Designing a minibinder against DinB

A lone tryptophan stands out in the binding site on DinB, a damage-inducible protein from Chloroflexota. The site also takes in a proline-rich loop and a helix where glycines and alanines lie among longer side chains.

Target sequence: MFRHQFDYHWHTTFRLLDLAANLIEADYQGHPGYGHGSIHSLLVHLLQTDWAWRQALETGLQQPPLPAEGFPNLMAVKGGFLAEKAAWGSFLDGLAPEEVETEITLTTRRGNPVEFPRWRILQHVVLHGMQHHSELARRLTEHGQSPGNIDFIFYPASAS

Starting binder, 64 residues: VDYFEALLRSARLVRRRTSDDDDLDVVFDYNYSIFAALWRRRNGDDDEDDLRAAWARFERILLR

Every structure and binding effect here comes from computation, not measurement. Each candidate makes several swaps in the template, meaning the best design so far.

The first candidate makes Y30A, S33H and I34Q in binder helix 2. Y30 lies against target F71, G79, G80 and A83, S33 hydrogen-bonds to the backbone of target G70, and I34 touches target G70 and F71. Is this a stronger or weaker binder than the starting design?

Result: Stronger, by prediction, and it becomes the template. A30 sits on target A76 and G79, H33 on target P72, and Q34 on target F71. Several hydrogen bonds disappear, including binder S10's to target R54. Alanine may let the helices nest better, but its share of the gain is not isolated.

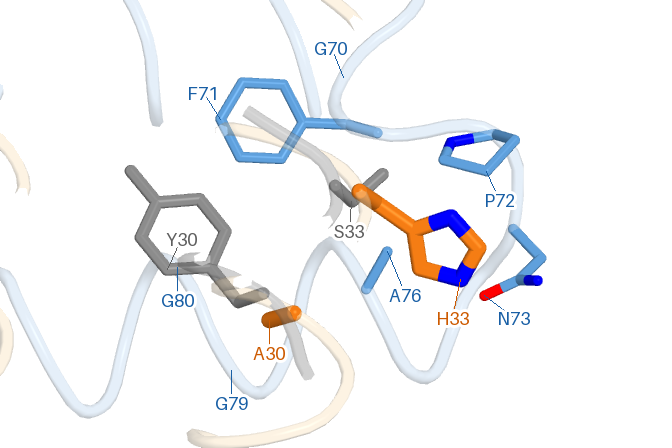
Y30A and S33H, with old side chains gray and new ones orange, beside target F71, P72, A76 and G79 in blue. Throughout, dashed lines are the polar contacts of just the one model drawn; some don't hold up in repeat predictions, and the text doesn't count them.

Next come T18V, D21P and V26I. Binder T18 and D21 have no lasting contacts, while V26 rests on target M75, K78 and L82. These swaps would impair recognition of the target: true?

Result: Not true; predicted recognition improves, and all three swaps join the template. I26 keeps the same partners, perhaps filling their largely nonpolar patch better. V18 grazes target A86, and P21, though not in contact, may steady the start of helix 2. Binder R17 regains a hydrogen bond to target A86, and binder V27 reaches target G79.

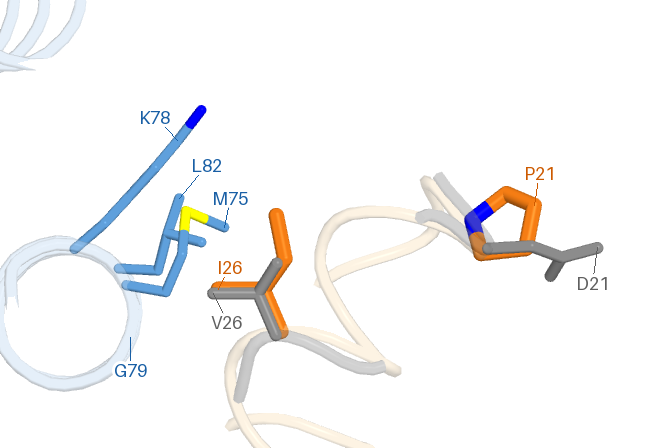
V26I and D21P, with target M75, K78, G79 and L82.

Consider S10T, V14A and R60A. In binder helix 1, S10 skims target A83 and V14 leans on it, while R60 in helix 3 has no regular partner. Could these swaps weaken the interaction?

Result: Unlikely; it is predicted to stay similar, and the template is kept. T10 hydrogen-bonds to target R54, and both T10 and A14 touch target A83. Contacts lost by binder L13 and V27 may offset the new bond.

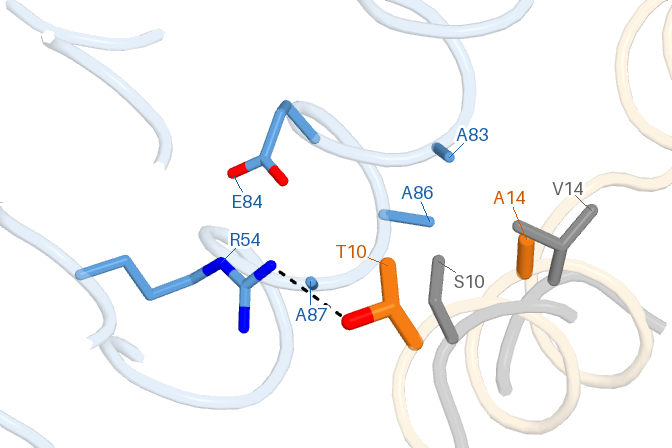
S10T and V14A, with target R54, A83 and A86.

Another candidate combines A6L, S10T and D25R. Binder A6 and D25 make no consistent contact, and S10 only brushes target A83. True or false: it binds less tightly than the template.

Result: True, far less tightly by prediction, with no reliable bound position. Since S10T was just tolerated, suspicion falls on the bulk of L6 or the charge reversal at binder position 25.

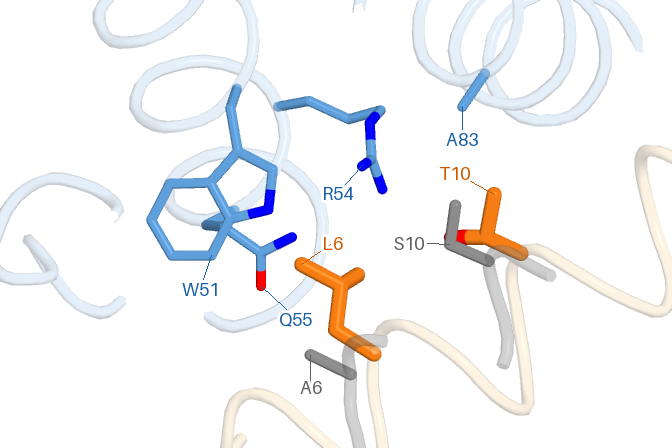
S10T and A6L laid onto the template's pose, with target W51, R54, Q55 and A83.

Now S10T comes with E59A and I61R. Binder S10 lies just against target A83, while E59 and I61 in helix 3 are outside the interface. Is this a stronger or weaker binder than the template?

Result: Neither; it is computed to be about on par, and the template stays. T10 settles on target A83. A59 and R61 remain out of contact, which probably explains why they are tolerated.

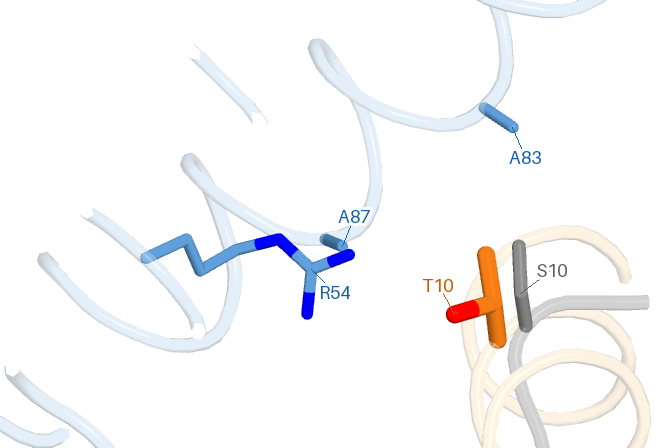
S10T, with target R54, A83 and A87.

Take V14F, A30D and Q34V. Binder V14 touches target A83, A30 meets target A76 and G79, and Q34 lies on target F71. The claim is that these swaps impair recognition. True?

Result: True; predicted recognition is greatly impaired, and no dependable complex emerges. Aspartate may bury a charge against a nonpolar stretch of helix, and phenylalanine may crowd target A83.

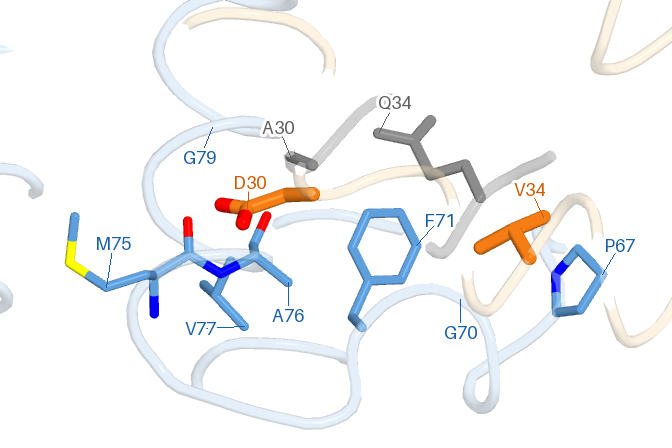
A30D and Q34V overlaid on the template's pose, with target F71, A76 and G79.

The next swaps are V1T, V27N and A37Y. Binder V1 contacts target Q63, V27 covers target G79 and L82, and A37 meets target E69. Could they weaken the interaction?

Result: Yes, it is expected to weaken sharply. N27 hydrogen-bonds to the backbone of target G79 but leaves L82, T1 loses contact, and Y37 adds target P67. Binder Y3 also loses target W51 and its bond to P64. The new contacts apparently cannot repay these losses.

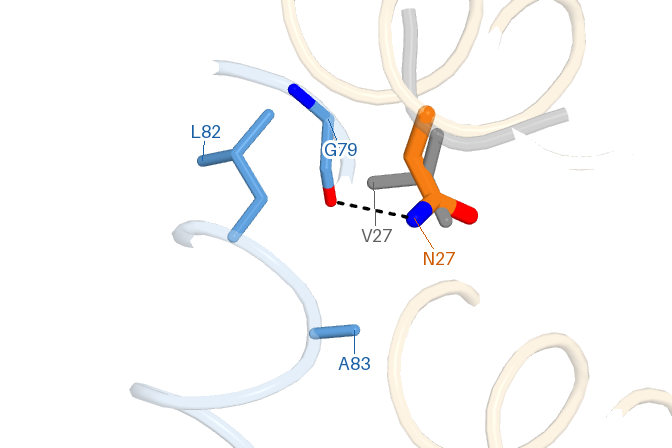
V27N, with target G79, L82 and A83.

This candidate carries Y3F, L13A and Q34S. Binder Y3 rests on target W51 and L66 and hydrogen-bonds to the backbone of P64. L13 covers target A86 and A87, and Q34 touches target F71. True or false: it binds less tightly than the template.

Result: True; modelled binding is much weaker, and the binder's placement is uncertain. Phenylalanine lacks tyrosine's hydrogen-bonding hydroxyl and the other swaps shorten side chains, so several holds may loosen together.

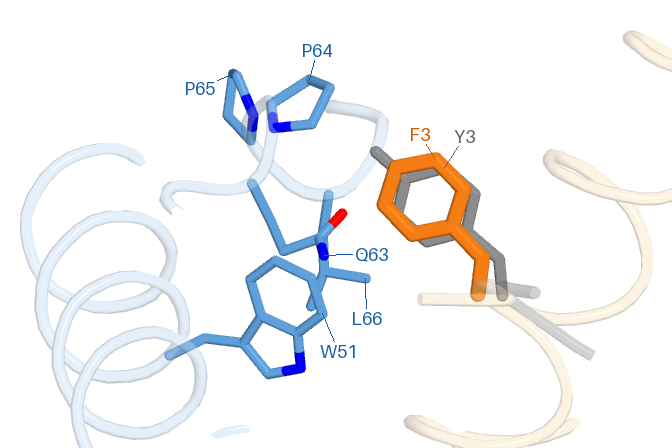
Y3F, with target W51, P64 and L66.

Now take Y3V, S10W and R17H. Binder Y3 engages target W51, P64 and L66, and S10 grazes target A83. R17 lies along target A86 and S90 and forms a salt bridge with D93. Is this a stronger or weaker binder than the template?

Result: Far weaker, by prediction. W10 spreads over target W51, L66, G80 and A83 and hydrogen-bonds to E84. However, V3 only brushes target L66, and H17 loses the salt bridge. A broad new contact seemingly cannot replace those at the ends of helix 1.

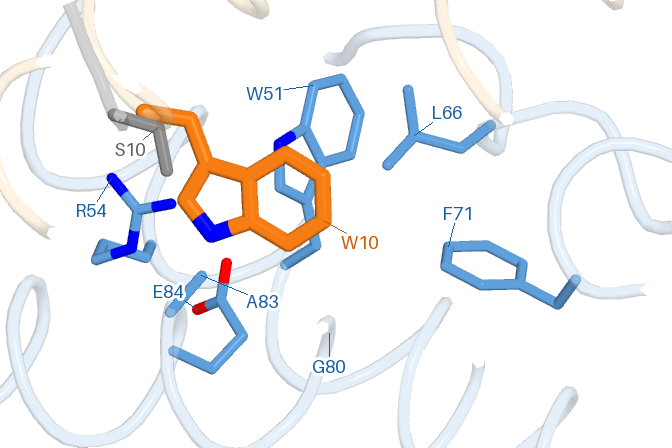
S10W, with target W51, L66, A83 and E84.

In V1L, Y3E and H33M, the outgoing binder residues are V1 on target Q63, Y3 on target W51, P64 and L66, and H33 on target P72 and A76. These swaps would impair recognition: true?

Result: True; computed recognition suffers badly. L1 and E3 make only glancing contacts, and M33 keeps target P72 but not A76. A charged glutamate is probably a poor substitute for an aromatic ring beside target W51.

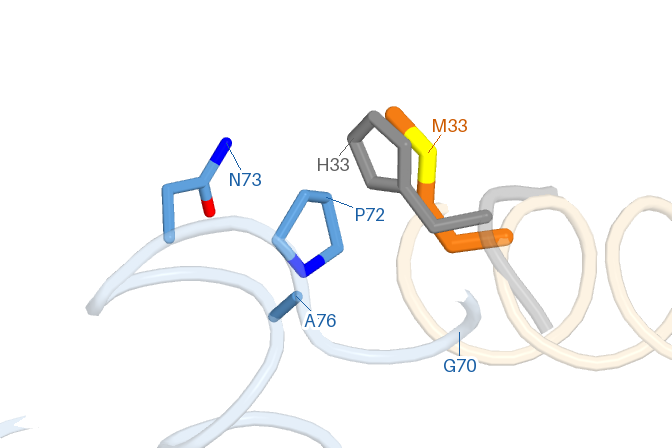
H33M, with target G70, P72 and A76.

Another candidate makes Y3V, L13Y and I26T. Binder Y3 holds target W51, P64 and L66, L13 covers target A86 and A87, and I26 spans target M75, K78 and L82. Could this weaken the interaction?

Result: Yes, a large weakening is predicted. V3 retains only target W51, Y13 shifts to target A87 and S90, and T26 gives up target M75. The smaller side chains at binder positions 3 and 26 likely leave nonpolar surface uncovered.

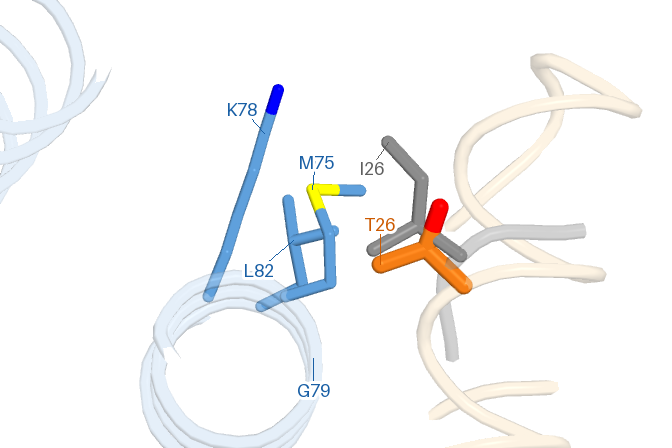
I26T, with target M75, K78 and L82.

Consider R17H, V18L and H33S. Binder R17 engages target A86, S90 and D93, V18 skims target A86, and H33 rests on target P72 and A76. True or false: this candidate binds less tightly than the template.

Result: True, although the predicted loss is less severe than the previous one. L18 gains target L82, but H17 and S33 make only faint contact. Histidine, shorter and mostly uncharged, loses the salt bridge to target D93, a plausible part of the cost.

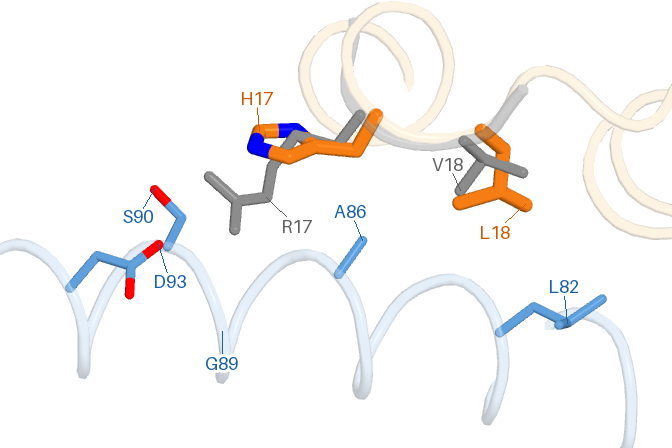
R17H and V18L, with target L82, A86, S90 and D93.

Next are V1S, V27H and H33G. Binder V1 touches target Q63, V27 sits on target G79 and L82, and H33 meets target P72 and A76. Is this a stronger or weaker binder than the template?

Result: Much weaker in the model, which finds no convincing way to dock it. Histidine may fit poorly against target G79, while glycine removes a contacting side chain and may loosen helix 2.

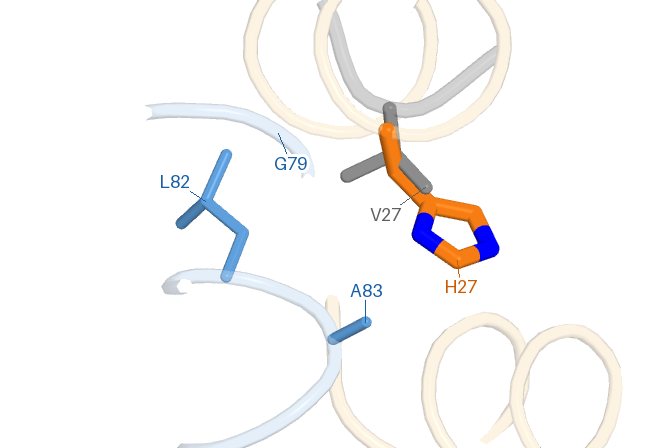
V27H, with target G79, L82 and A83.

S10Y, L13W and A37Y all introduce aromatic rings. Binder S10 brushes target A83, L13 lies on target A86 and A87, and A37 touches target E69. The claim is that recognition would be impaired. True?

Result: True; predicted recognition falls steeply, with no trustworthy arrangement of the pair. Each position has held an aromatic residue in a docked, though much poorer, candidate, so the combined bulk may be the trouble.

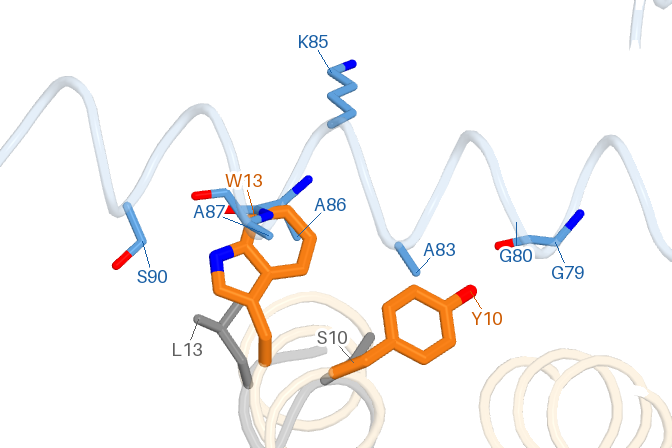
L13W and S10Y placed on the template's pose, with target A83, A86, A87 and S90.

H33Y, Q34Y and A37N all lie in binder helix 2. H33 contacts target P72 and A76, Q34 target F71, and A37 target E69. Could these swaps weaken the interaction?

Result: Yes, it is expected to weaken greatly, and the binding geometry is unresolved. Adjacent tyrosines may crowd the target's loop, and asparagine favors a helix less than alanine does.

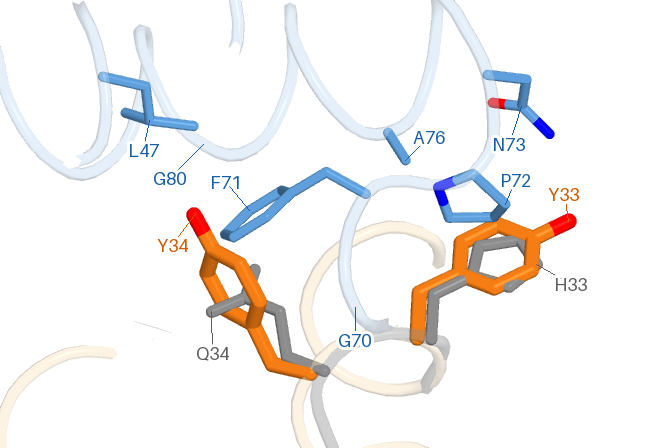
Q34Y and H33Y laid onto the template's pose, with target G70, F71, P72 and A76.

This candidate has V18I, D23E and I26R. Binder V18 grazes target A86, D23 touches target L82, and I26 covers target M75, K78 and L82. True or false: it binds less tightly than the template.

Result: True, far less tightly by prediction. The contacts do not explain it, since E23 and R26 keep the same partners and I18 rests on target L82 and A86. One possibility is repulsion between R26 and target K78.

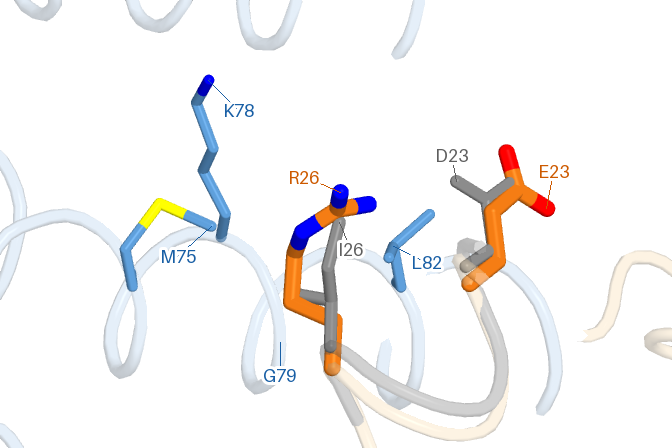
I26R and D23E, with target M75, K78 and L82.

Now come S10D, A37L and R41V. Binder S10 skims target A83, A37 meets target E69, and R41 lies against target P67. Is this a stronger or weaker binder than the template?

Result: Much weaker as computed, with no well-defined complex. Aspartate may be unwelcome near target A83 and E84, and valine may fall short of target P67, but neither effect is isolated.

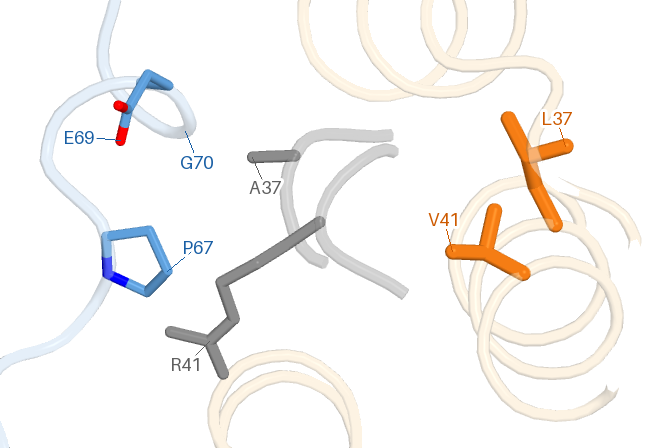
A37L and R41V overlaid on the template's pose, with target P67, E69 and G70.

Take V1Y, H33I and R41V. Binder V1 rests on target Q63, H33 on target P72 and A76, and R41 on target P67. These swaps would impair recognition: true?

Result: True; the predicted loss is large, and the binder cannot be placed with confidence. Isoleucine and valine branch close to the backbone and may fit the target's prolines less well than the residues they replace.

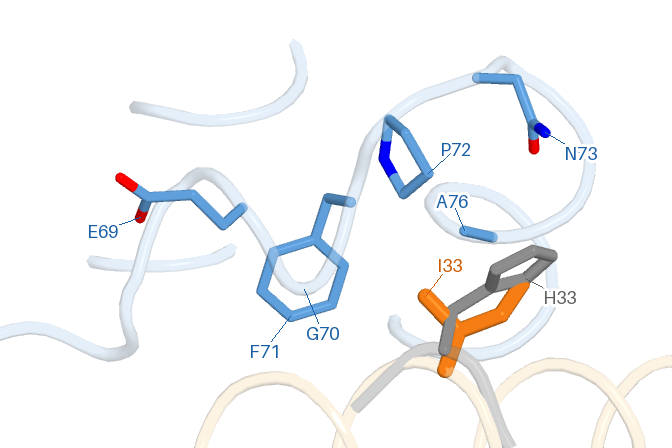
H33I, with target F71, P72 and A76.

Consider I26H, H33L and A37N. Binder I26 spans target M75, K78 and L82, H33 touches target P72 and A76, and A37 meets target E69. Could these swaps weaken the interaction?

Result: Yes, severely according to the model, which offers no reliable bound structure. A polar ring may suit the patch around target M75 poorly, though the other swaps could contribute.

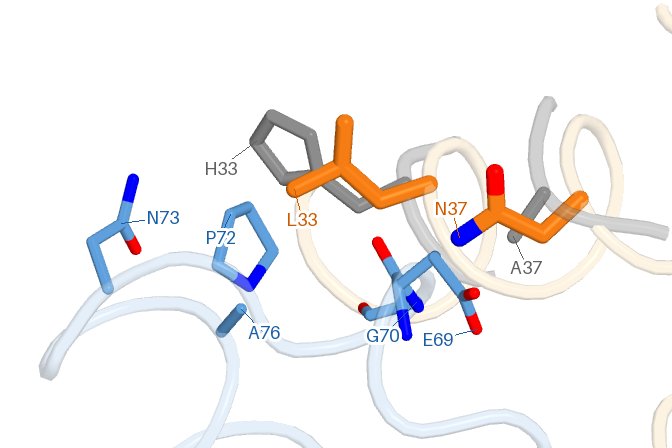
H33L and A37N placed on the template's pose, with target E69, P72 and A76.

The best design is the second candidate, carrying T18V, D21P, V26I, Y30A, S33H and I34Q. It is predicted to bind far better than the starting design, and its interface is modelled with confidence.

Final sequence: VDYFEALLRSARLVRRRVSDPDDLDIVFDANYHQFAALWRRRNGDDDEDDLRAAWARFERILLR

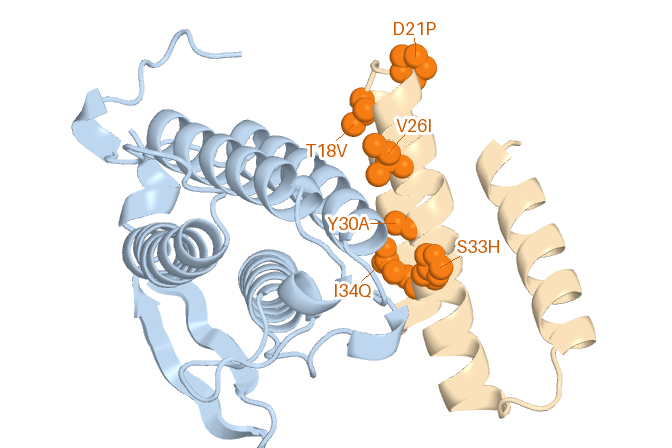
The final complex, with the target pale blue, the binder pale orange and side chains that differ from the start as orange spheres.

The predictions favor a binder that lays two helices on this site, although no swap is tested alone and each preference is an inference. On binder helix 1, they favor tyrosine at 3 against target W51, L66 and the P64 backbone, leucine at 13 over target A86 and A87, and arginine at 17 reaching target D93. Small residues suffice at binder positions 10 and 14.

On binder helix 2, they favor isoleucine at 26 and valine at 27 over the patch formed by target M75, K78, G79 and L82, with alanine at 30 facing target A76 and G79. Binder H33, Q34, A37, L38 and R41 follow the target from P67 to P72. Helix 3 appears tolerant at positions 59 to 61.

The predictions disfavor candidates that replace binder Y3 or R17, put polar or charged residues at 26, 27 or 30, or load the contact face with additional large rings. Candidates that change H33, Q34, A37 or R41 also fare worse. A close fit to the target's small residues appears to count for more than added bulk.